# Side-chain replacements in a nanobody against cytidine deaminase

The target is cytidine deaminase from Agaricomycetes: MTLSSAERNSLIRAAFEAKDKTYSPYSHFPVGAALLALDGAIIQGCSVDNASYADTICAERVAIVKAVSDGITNFRGLAVTSNLFSAISPCGLCRQVLHEFCGPDMPILLVPGDYPSSDVKETTLGRLFPS

The starting nanobody and first reference, numbered sequentially, is: QVQLQESGGGLEQPGGSLRLSCATSGVSSIILVTGWYRQAPGKQRELVATFPADGRTHYADFVEGRFTISRDNAKNTVYLQMNGLRPEDTAVYYCHAFVYDEDYYEYLEYWGQGTQVTVSS

Modelled complex:
């Protein structure tokens, strides 16, 4: 379903707040994410680096794991931001994890780090993870 | 795939200078961070400096303002200018890149072969 303007703004703000809390001492590439639950709750996730970069946990997966650990398993929106001035999309592992809990029509807001100077790219999970 | 080609290592006197270079090449990749690590004999590899895509460089505490990381986008080359060299800076210096592969939607890292820096005691 479509996100309201207030919901879009809340998700974007929450994603930037999450980006400020990352553990990025190795990559120095912070990523923030925010999920909107069906009941209106917003769950933030921040990227968590590891010295072995393969073990890094992306912001999207942190948000999902945090939400599920609290009993929240149904979502209707996601925002993701980084320090890049272009919209970077979720990696394949994150797409697979999102697919487990999120419908194909769920809007995903890809937010450039210089927002509002650059525009948000809106897509859906189904576009990123076609069956 | 991304390839890293290092140069500029060598022997130097205490207080001297060296400039390390790391040329990157590759296809279908966004370079998120380029950086330098070093490894002395018997020690763990440690971060020296990073140049993320946003330009917010970072240096390990032991650098103490002596090294400067920079990038020439036209040459796809990252440099480490090393000034005020000390014997404890003796190590193999490795170029490192953290990338996002847009063809496979993967985060990957790549390492150079290493270049030896030796500072006489």

All structures and binding outcomes here are computed predictions, untested by experiment.

## Contacts across the three CDRs

Q: Round 1 changes the binder's aspartate 54 to tyrosine and tyrosine 107 to asparagine. Asp54 hydrogen-bonds to and rests against target Asn83; Tyr107 lies against target Cys58 and Cys91. Is predicted binding stronger or weaker?

A: Much weaker. The model cannot place the binder reliably. Asparagine may be too small to cover the cysteines, but either replacement could be responsible.

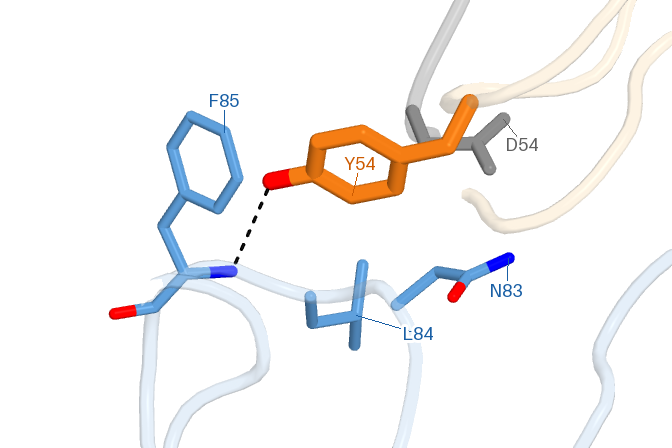
Aspartate 54 to tyrosine near target Asn83, Leu84 and Phe85, with the old side chain gray, the new one orange and target residues blue. In every panel, a dashed line is a polar contact in that particular model; the text counts only contacts that most of the models share.

Q: Round 2 changes leucine 32 to phenylalanine in CDR1, where Leu32 touches target Phe29. Does predicted binding go up, go down or stay flat?

A: Down, sharply. No dependable complex emerges. A rigid ring is probably too bulky for this space.

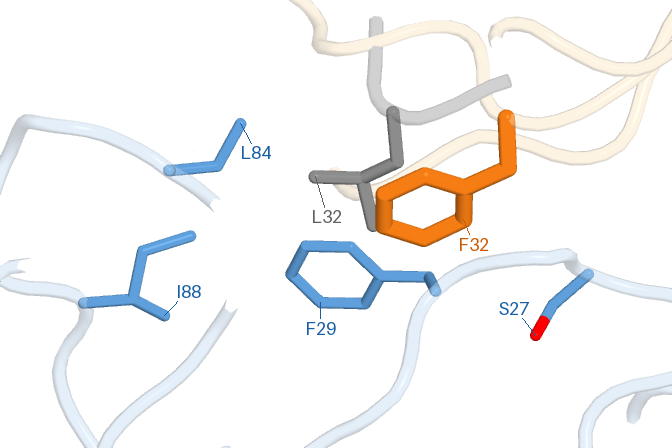
Leucine 32 to phenylalanine, with target Ser27, Phe29, Leu84 and Ile88.

Q: Round 3 changes tyrosine 107 to proline, at the CDR3 contact with target Cys58 and Cys91. Is this variant expected to bind less or more avidly than the reference?

A: Far less avidly. Its placement is uncertain. Proline lacks the ring's reach and also constrains the backbone, and either could matter.

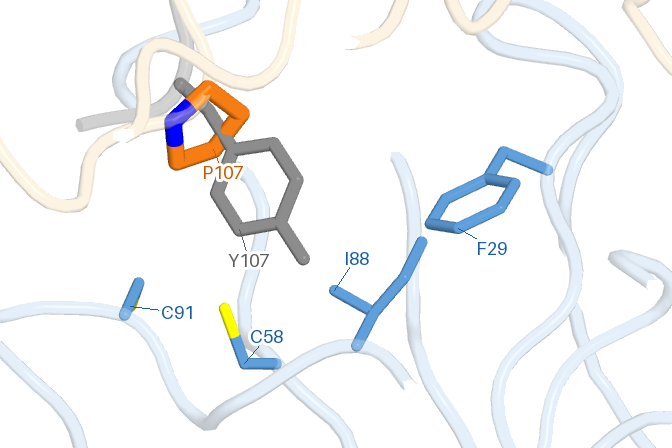
Tyrosine 107 to proline, with target Phe29, Cys58, Ile88 and Cys91.

## CDR1 and CDR2 near target His28 and Phe29

Q: Round 4 changes alanine 53 to leucine and arginine 56 to serine. These CDR2 residues only graze target Leu84 and Asn83, respectively. Does the pair reduce predicted binding?

A: No, it increases it, and this becomes the reference. Leu53 still grazes target Leu84, while Ser56 brushes target His28. Binder Pro52 takes over from Thr50 against His28, and hydrogen bonds from binder Tyr37 to target Tyr53 and binder Asp54 to target Asn83 disappear. The loop may sit better, though these contacts do not clearly explain the gain.

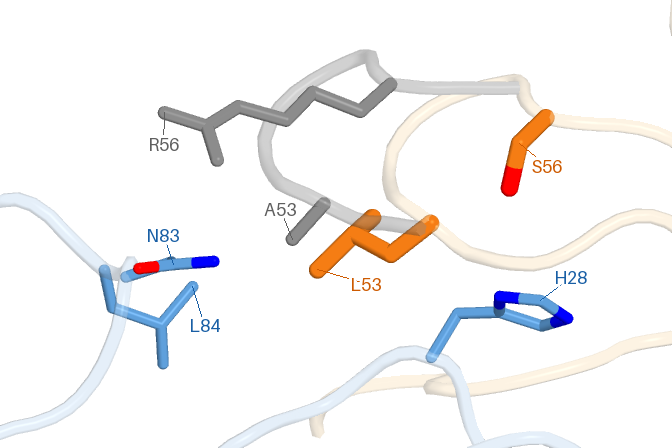
Alanine 53 to leucine and arginine 56 to serine, with target His28, Asn83 and Leu84.

Q: Round 5 changes leucine 32 to serine and threonine 50 to lysine. Leu32 meets target Phe29, while Thr50 now has no lasting target contact. How would you characterise the predicted effect on binding?

A: Strongly unfavourable, with no reliable binding position. Serine may leave Phe29 without a nonpolar partner, or the long, charged lysine may fit poorly.

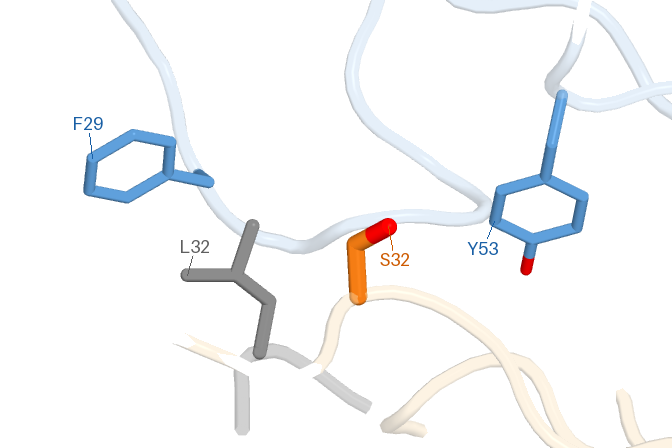
Leucine 32 to serine, with target Phe29 and Tyr53.

Q: Round 6 changes leucine 32 to isoleucine and glutamate 102 to leucine. Leu32 rests on target Phe29; Glu102, in CDR3, makes no persistent target contact. Which word fits predicted binding, stronger or weaker?

A: Stronger, so both replacements enter the reference. Ile32 keeps the Phe29 contact, and Leu102 remains uninvolved. Binder Val33 gains target Tyr53, while binder Phe98 leaves target Ser27. A medium aliphatic residue seems to suit position 32, but neither replacement can be credited alone.

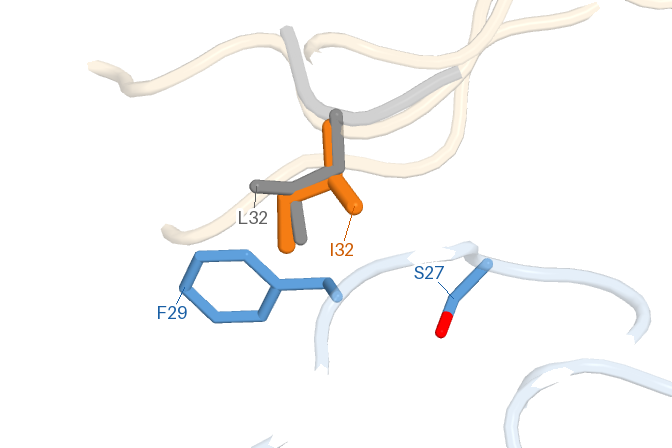
Leucine 32 to isoleucine, with target Ser27 and Phe29.

## CDR3 around target Cys91

Q: Round 7 changes tyrosine 105 to glycine and tyrosine 107 to isoleucine. Tyr105 contacts target Ser89, Cys91 and Arg95, with a backbone-to-backbone hydrogen bond to Gly92. Tyr107 covers target Cys58 and Cys91. Is predicted binding up, down or flat?

A: Far down. The model finds no trustworthy arrangement. Removing both rings probably strips too much cover from Cys91 and its surroundings.

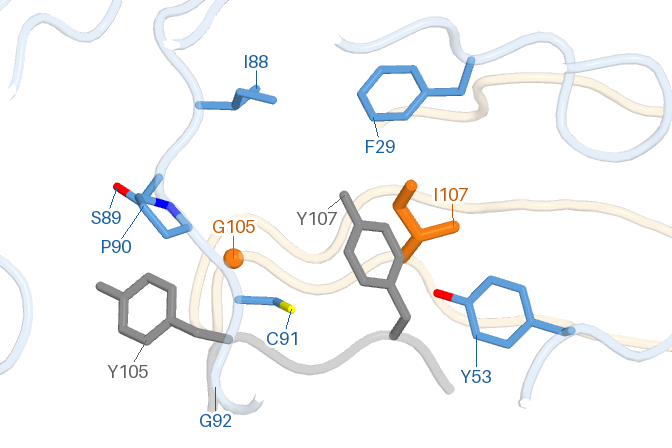
Tyrosine 105 to glycine and tyrosine 107 to isoleucine, with target Phe29, Tyr53 and Ile88 through Gly92.

Q: Round 8 changes tyrosine 100 to asparagine. Tyr100 presses against target Ile88 and Cys91 and hydrogen-bonds to the backbone of Ser89, Pro90 and Cys91. Would you expect less or more avid binding than the reference?

A: Much less avid, by prediction. Asn100 holds no stable target contact, although binder Phe98 regains target Ser27. Asparagine can form hydrogen bonds but is probably too short to make them here.

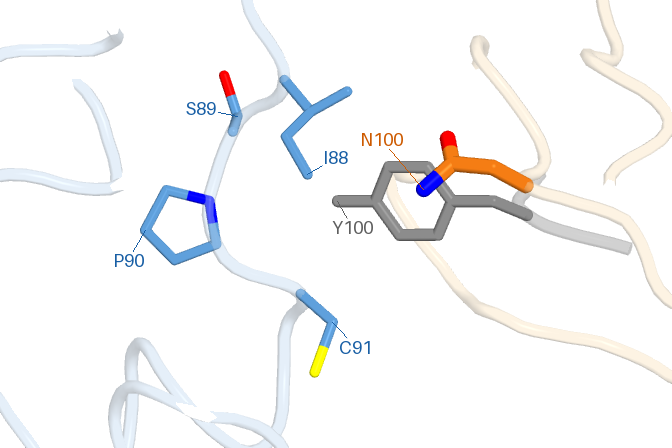
Tyrosine 100 to asparagine, with target Ile88, Ser89, Pro90 and Cys91.

Q: Round 9 changes histidine 96 to alanine and tyrosine 105 to glutamine. His96 leans on target Tyr53; Tyr105 touches target Ser89, Cys91 and Arg95 and bonds to Gly92. Does this reduce predicted binding?

A: Yes, greatly. Ala96 loses Tyr53, and Gln105 hydrogen-bonds to Ser89 and Arg95. Binder Tyr100 loses its Pro90 bond and Cys91 packing. Binder Tyr37, Glu106 and Tyr107 pick up target Tyr53, Gly92 and Phe29, respectively. The added contacts apparently cannot repay the lost packing.

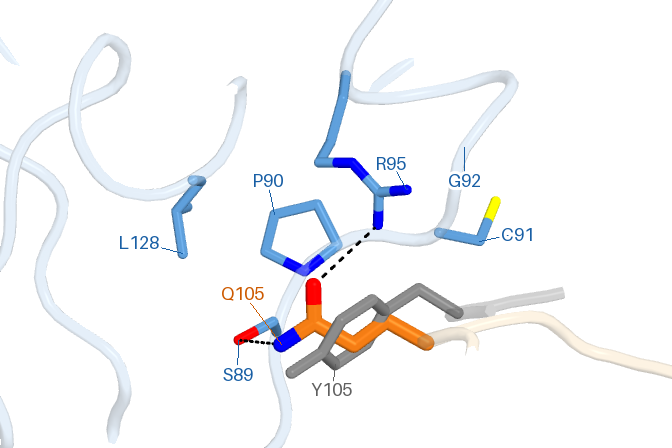
Tyrosine 105 to glutamine, with target Ser89 through Gly92, Arg95 and Leu128.

Q: Round 10 changes only tyrosine 107 to isoleucine, beside target Cys58 and Cys91, which the ring touches. How would you describe the predicted effect on binding?

A: Very unfavourable. The binder has no convincing placement, so this replacement is damaging even without round 7's glycine. Hydrophobicity alone seems insufficient; the position probably needs a long, flat side chain.

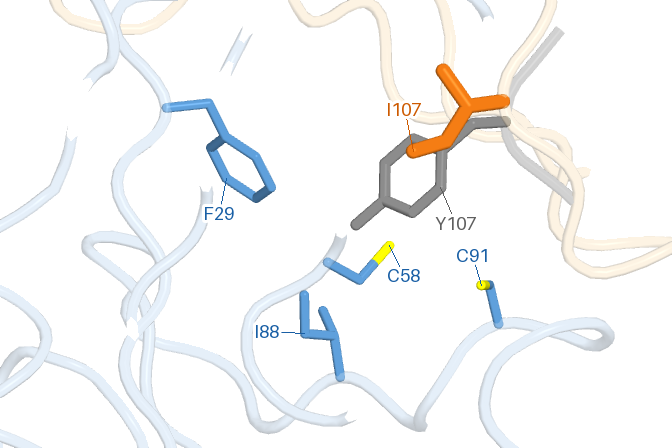
Tyrosine 107 to isoleucine, with target Phe29, Cys58, Ile88 and Cys91.

## CDR2 beside target Leu84

Q: Round 11 changes the binder's leucine 53 to isoleucine. Leu53 makes only glancing contact with target Leu84. Is predicted binding stronger or weaker?

A: Stronger, and this is the new reference. Ile53 settles against Leu84. The two side chains are isomers, so the gain likely comes from shape: branching nearer the backbone may put nonpolar surface where Leu84 can meet it.

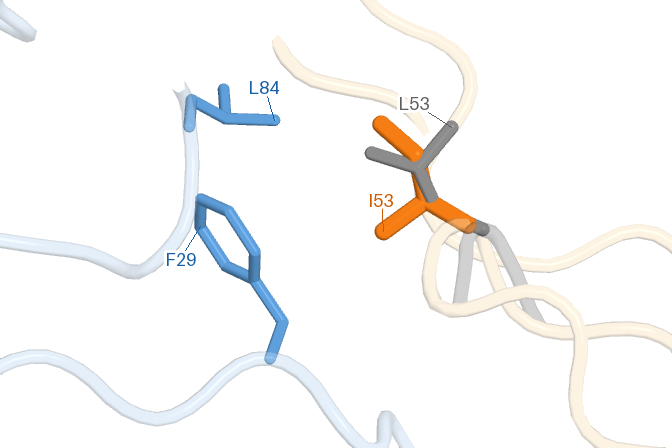
Leucine 53 to isoleucine, with target Phe29 and Leu84.

## CDR3 along the target's helices

Q: Round 12 changes tyrosine 105 to leucine and glutamate 109 to isoleucine. Tyr105 contacts target Cys91 and Arg95 and bonds to Gly92; Glu109 lies against target Tyr53. Up, down or flat for predicted binding?

A: About flat, so the reference stays. Leu105 touches Ser89, keeps the Gly92 bond and adds a backbone hydrogen bond to Arg95. Ile109 reaches target Tyr53 and Ala54. Binder Tyr107 gains target Phe29, while binder Tyr100 loses its Pro90 bond. Gains and losses may cancel.

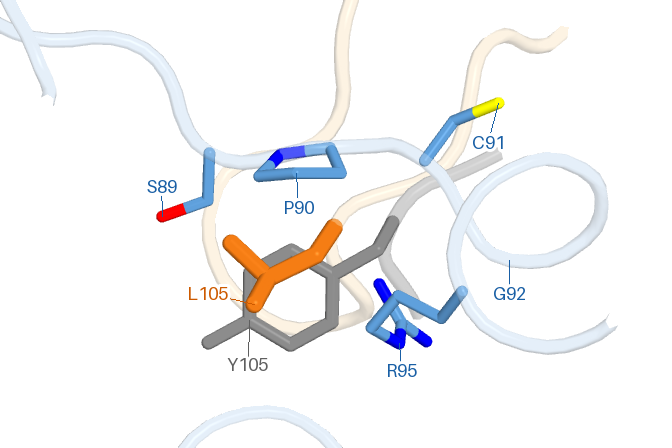
Tyrosine 105 to leucine, with target Ser89 through Gly92 and Arg95.

Q: Round 13 changes histidine 96 to isoleucine and tyrosine 105 to arginine. His96 meets target Tyr53; Tyr105 meets target Cys91, Gly92 and Arg95. Is the variant predicted to bind less or more avidly than the reference?

A: Less avidly. Ile96 retains Tyr53. Arg105 hydrogen-bonds to target Arg95 and the Leu128 backbone, but presses against Arg95, bringing two positive charges together. Binder Glu106 and Tyr107 gain Gly92 and Phe29, while Tyr100 loses its Pro90 bond and Cys91 packing. Repulsion and lost packing plausibly contribute, though Ile96 may too.

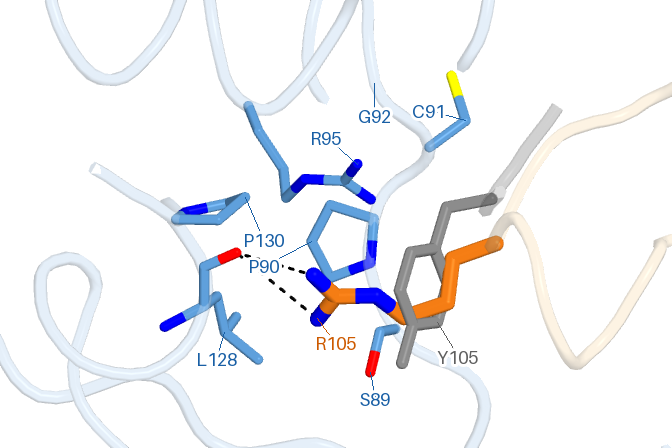
Tyrosine 105 to arginine, with target Ser89 through Gly92, Arg95, Leu128 and Pro130.

Q: Round 14 changes tyrosine 100 to valine. Tyr100 rests on target Ile88 and Cys91 and bonds to the backbone from Ser89 to Cys91. Does predicted binding decrease?

A: Yes, severely. Val100 makes no lasting contact. Binder Tyr105 also loses target Cys91, Gly92 and Arg95, although binder Tyr104 gains a backbone bond to Arg95. With asparagine also faring badly, Tyr100 seems to need its length, ring and hydroxyl to anchor the loop.

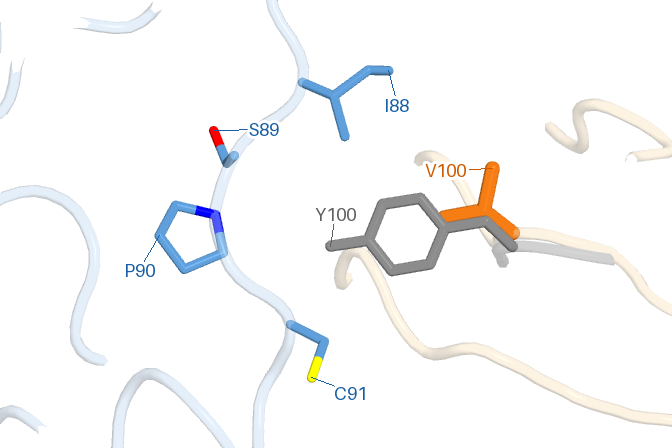
Tyrosine 100 to valine, with target Ile88, Ser89, Pro90 and Cys91.

Q: Round 15 changes glutamate 109 to tryptophan, where Glu109 touches target Tyr53. How would you characterise the predicted effect on binding?

A: Strongly unfavourable. Trp109 still touches Tyr53, but binder Val33 loses that residue and binder Ile30 loses target Leu84. Since the smaller isoleucine is tolerated in round 12's pair, tryptophan's bulk may push CDR1 away.

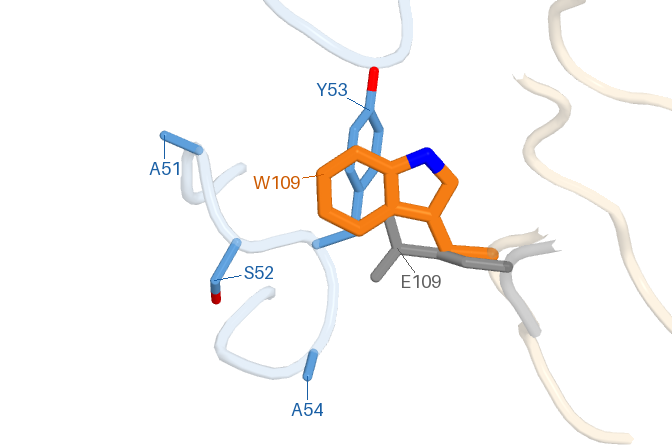
Glutamate 109 to tryptophan, with target Ala51, Ser52, Tyr53 and Ala54.

## What this target wants from a binder

The best design comes from round 11 and carries Ile32, Ile53, Ser56 and Leu102: QVQLQESGGGLEQPGGSLRLSCATSGVSSIIIVTGWYRQAPGKQRELVATFPIDGSTHYADFVEGRFTISRDNAKNTVYLQMNGLRPEDTAVYYCHAFVYDLDYYEYLEYWGQGTQVTVSS

It is predicted to bind far better than the starting nanobody, with moderate confidence in its modelled interface.

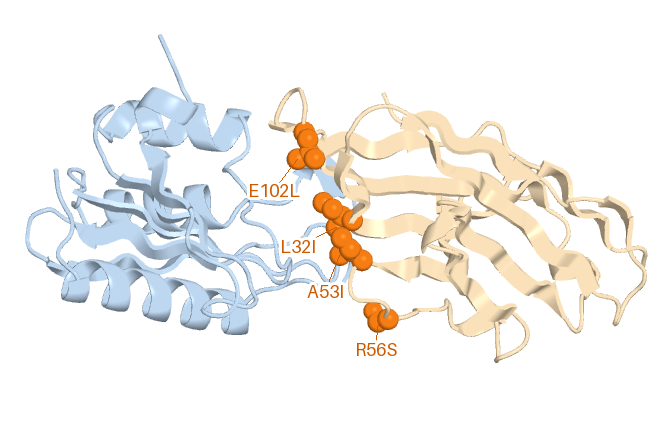
The final complex, with the target pale blue, the binder pale orange and side chains that differ from the start as orange spheres.

The predictions favour keeping binder Tyr100 against the target's Ile88 to Cys91 loop and Tyr107 over target Cys58 and Cys91. Binder position 105 appears more tolerant, with tyrosine retained and leucine acceptable alongside Ile109.

They also favour medium aliphatic side chains at binder position 32, facing target Phe29, and position 53, where isoleucine fits target Leu84. Binder Val33, His96, Phe98 and Glu109 surround target Tyr53, while Pro52, Asp54 and His58 meet target His28.

They argue against smaller residues at binder positions 100 and 107, phenylalanine at 32, tryptophan at 109 and, less certainly, positive charge beside target Arg95.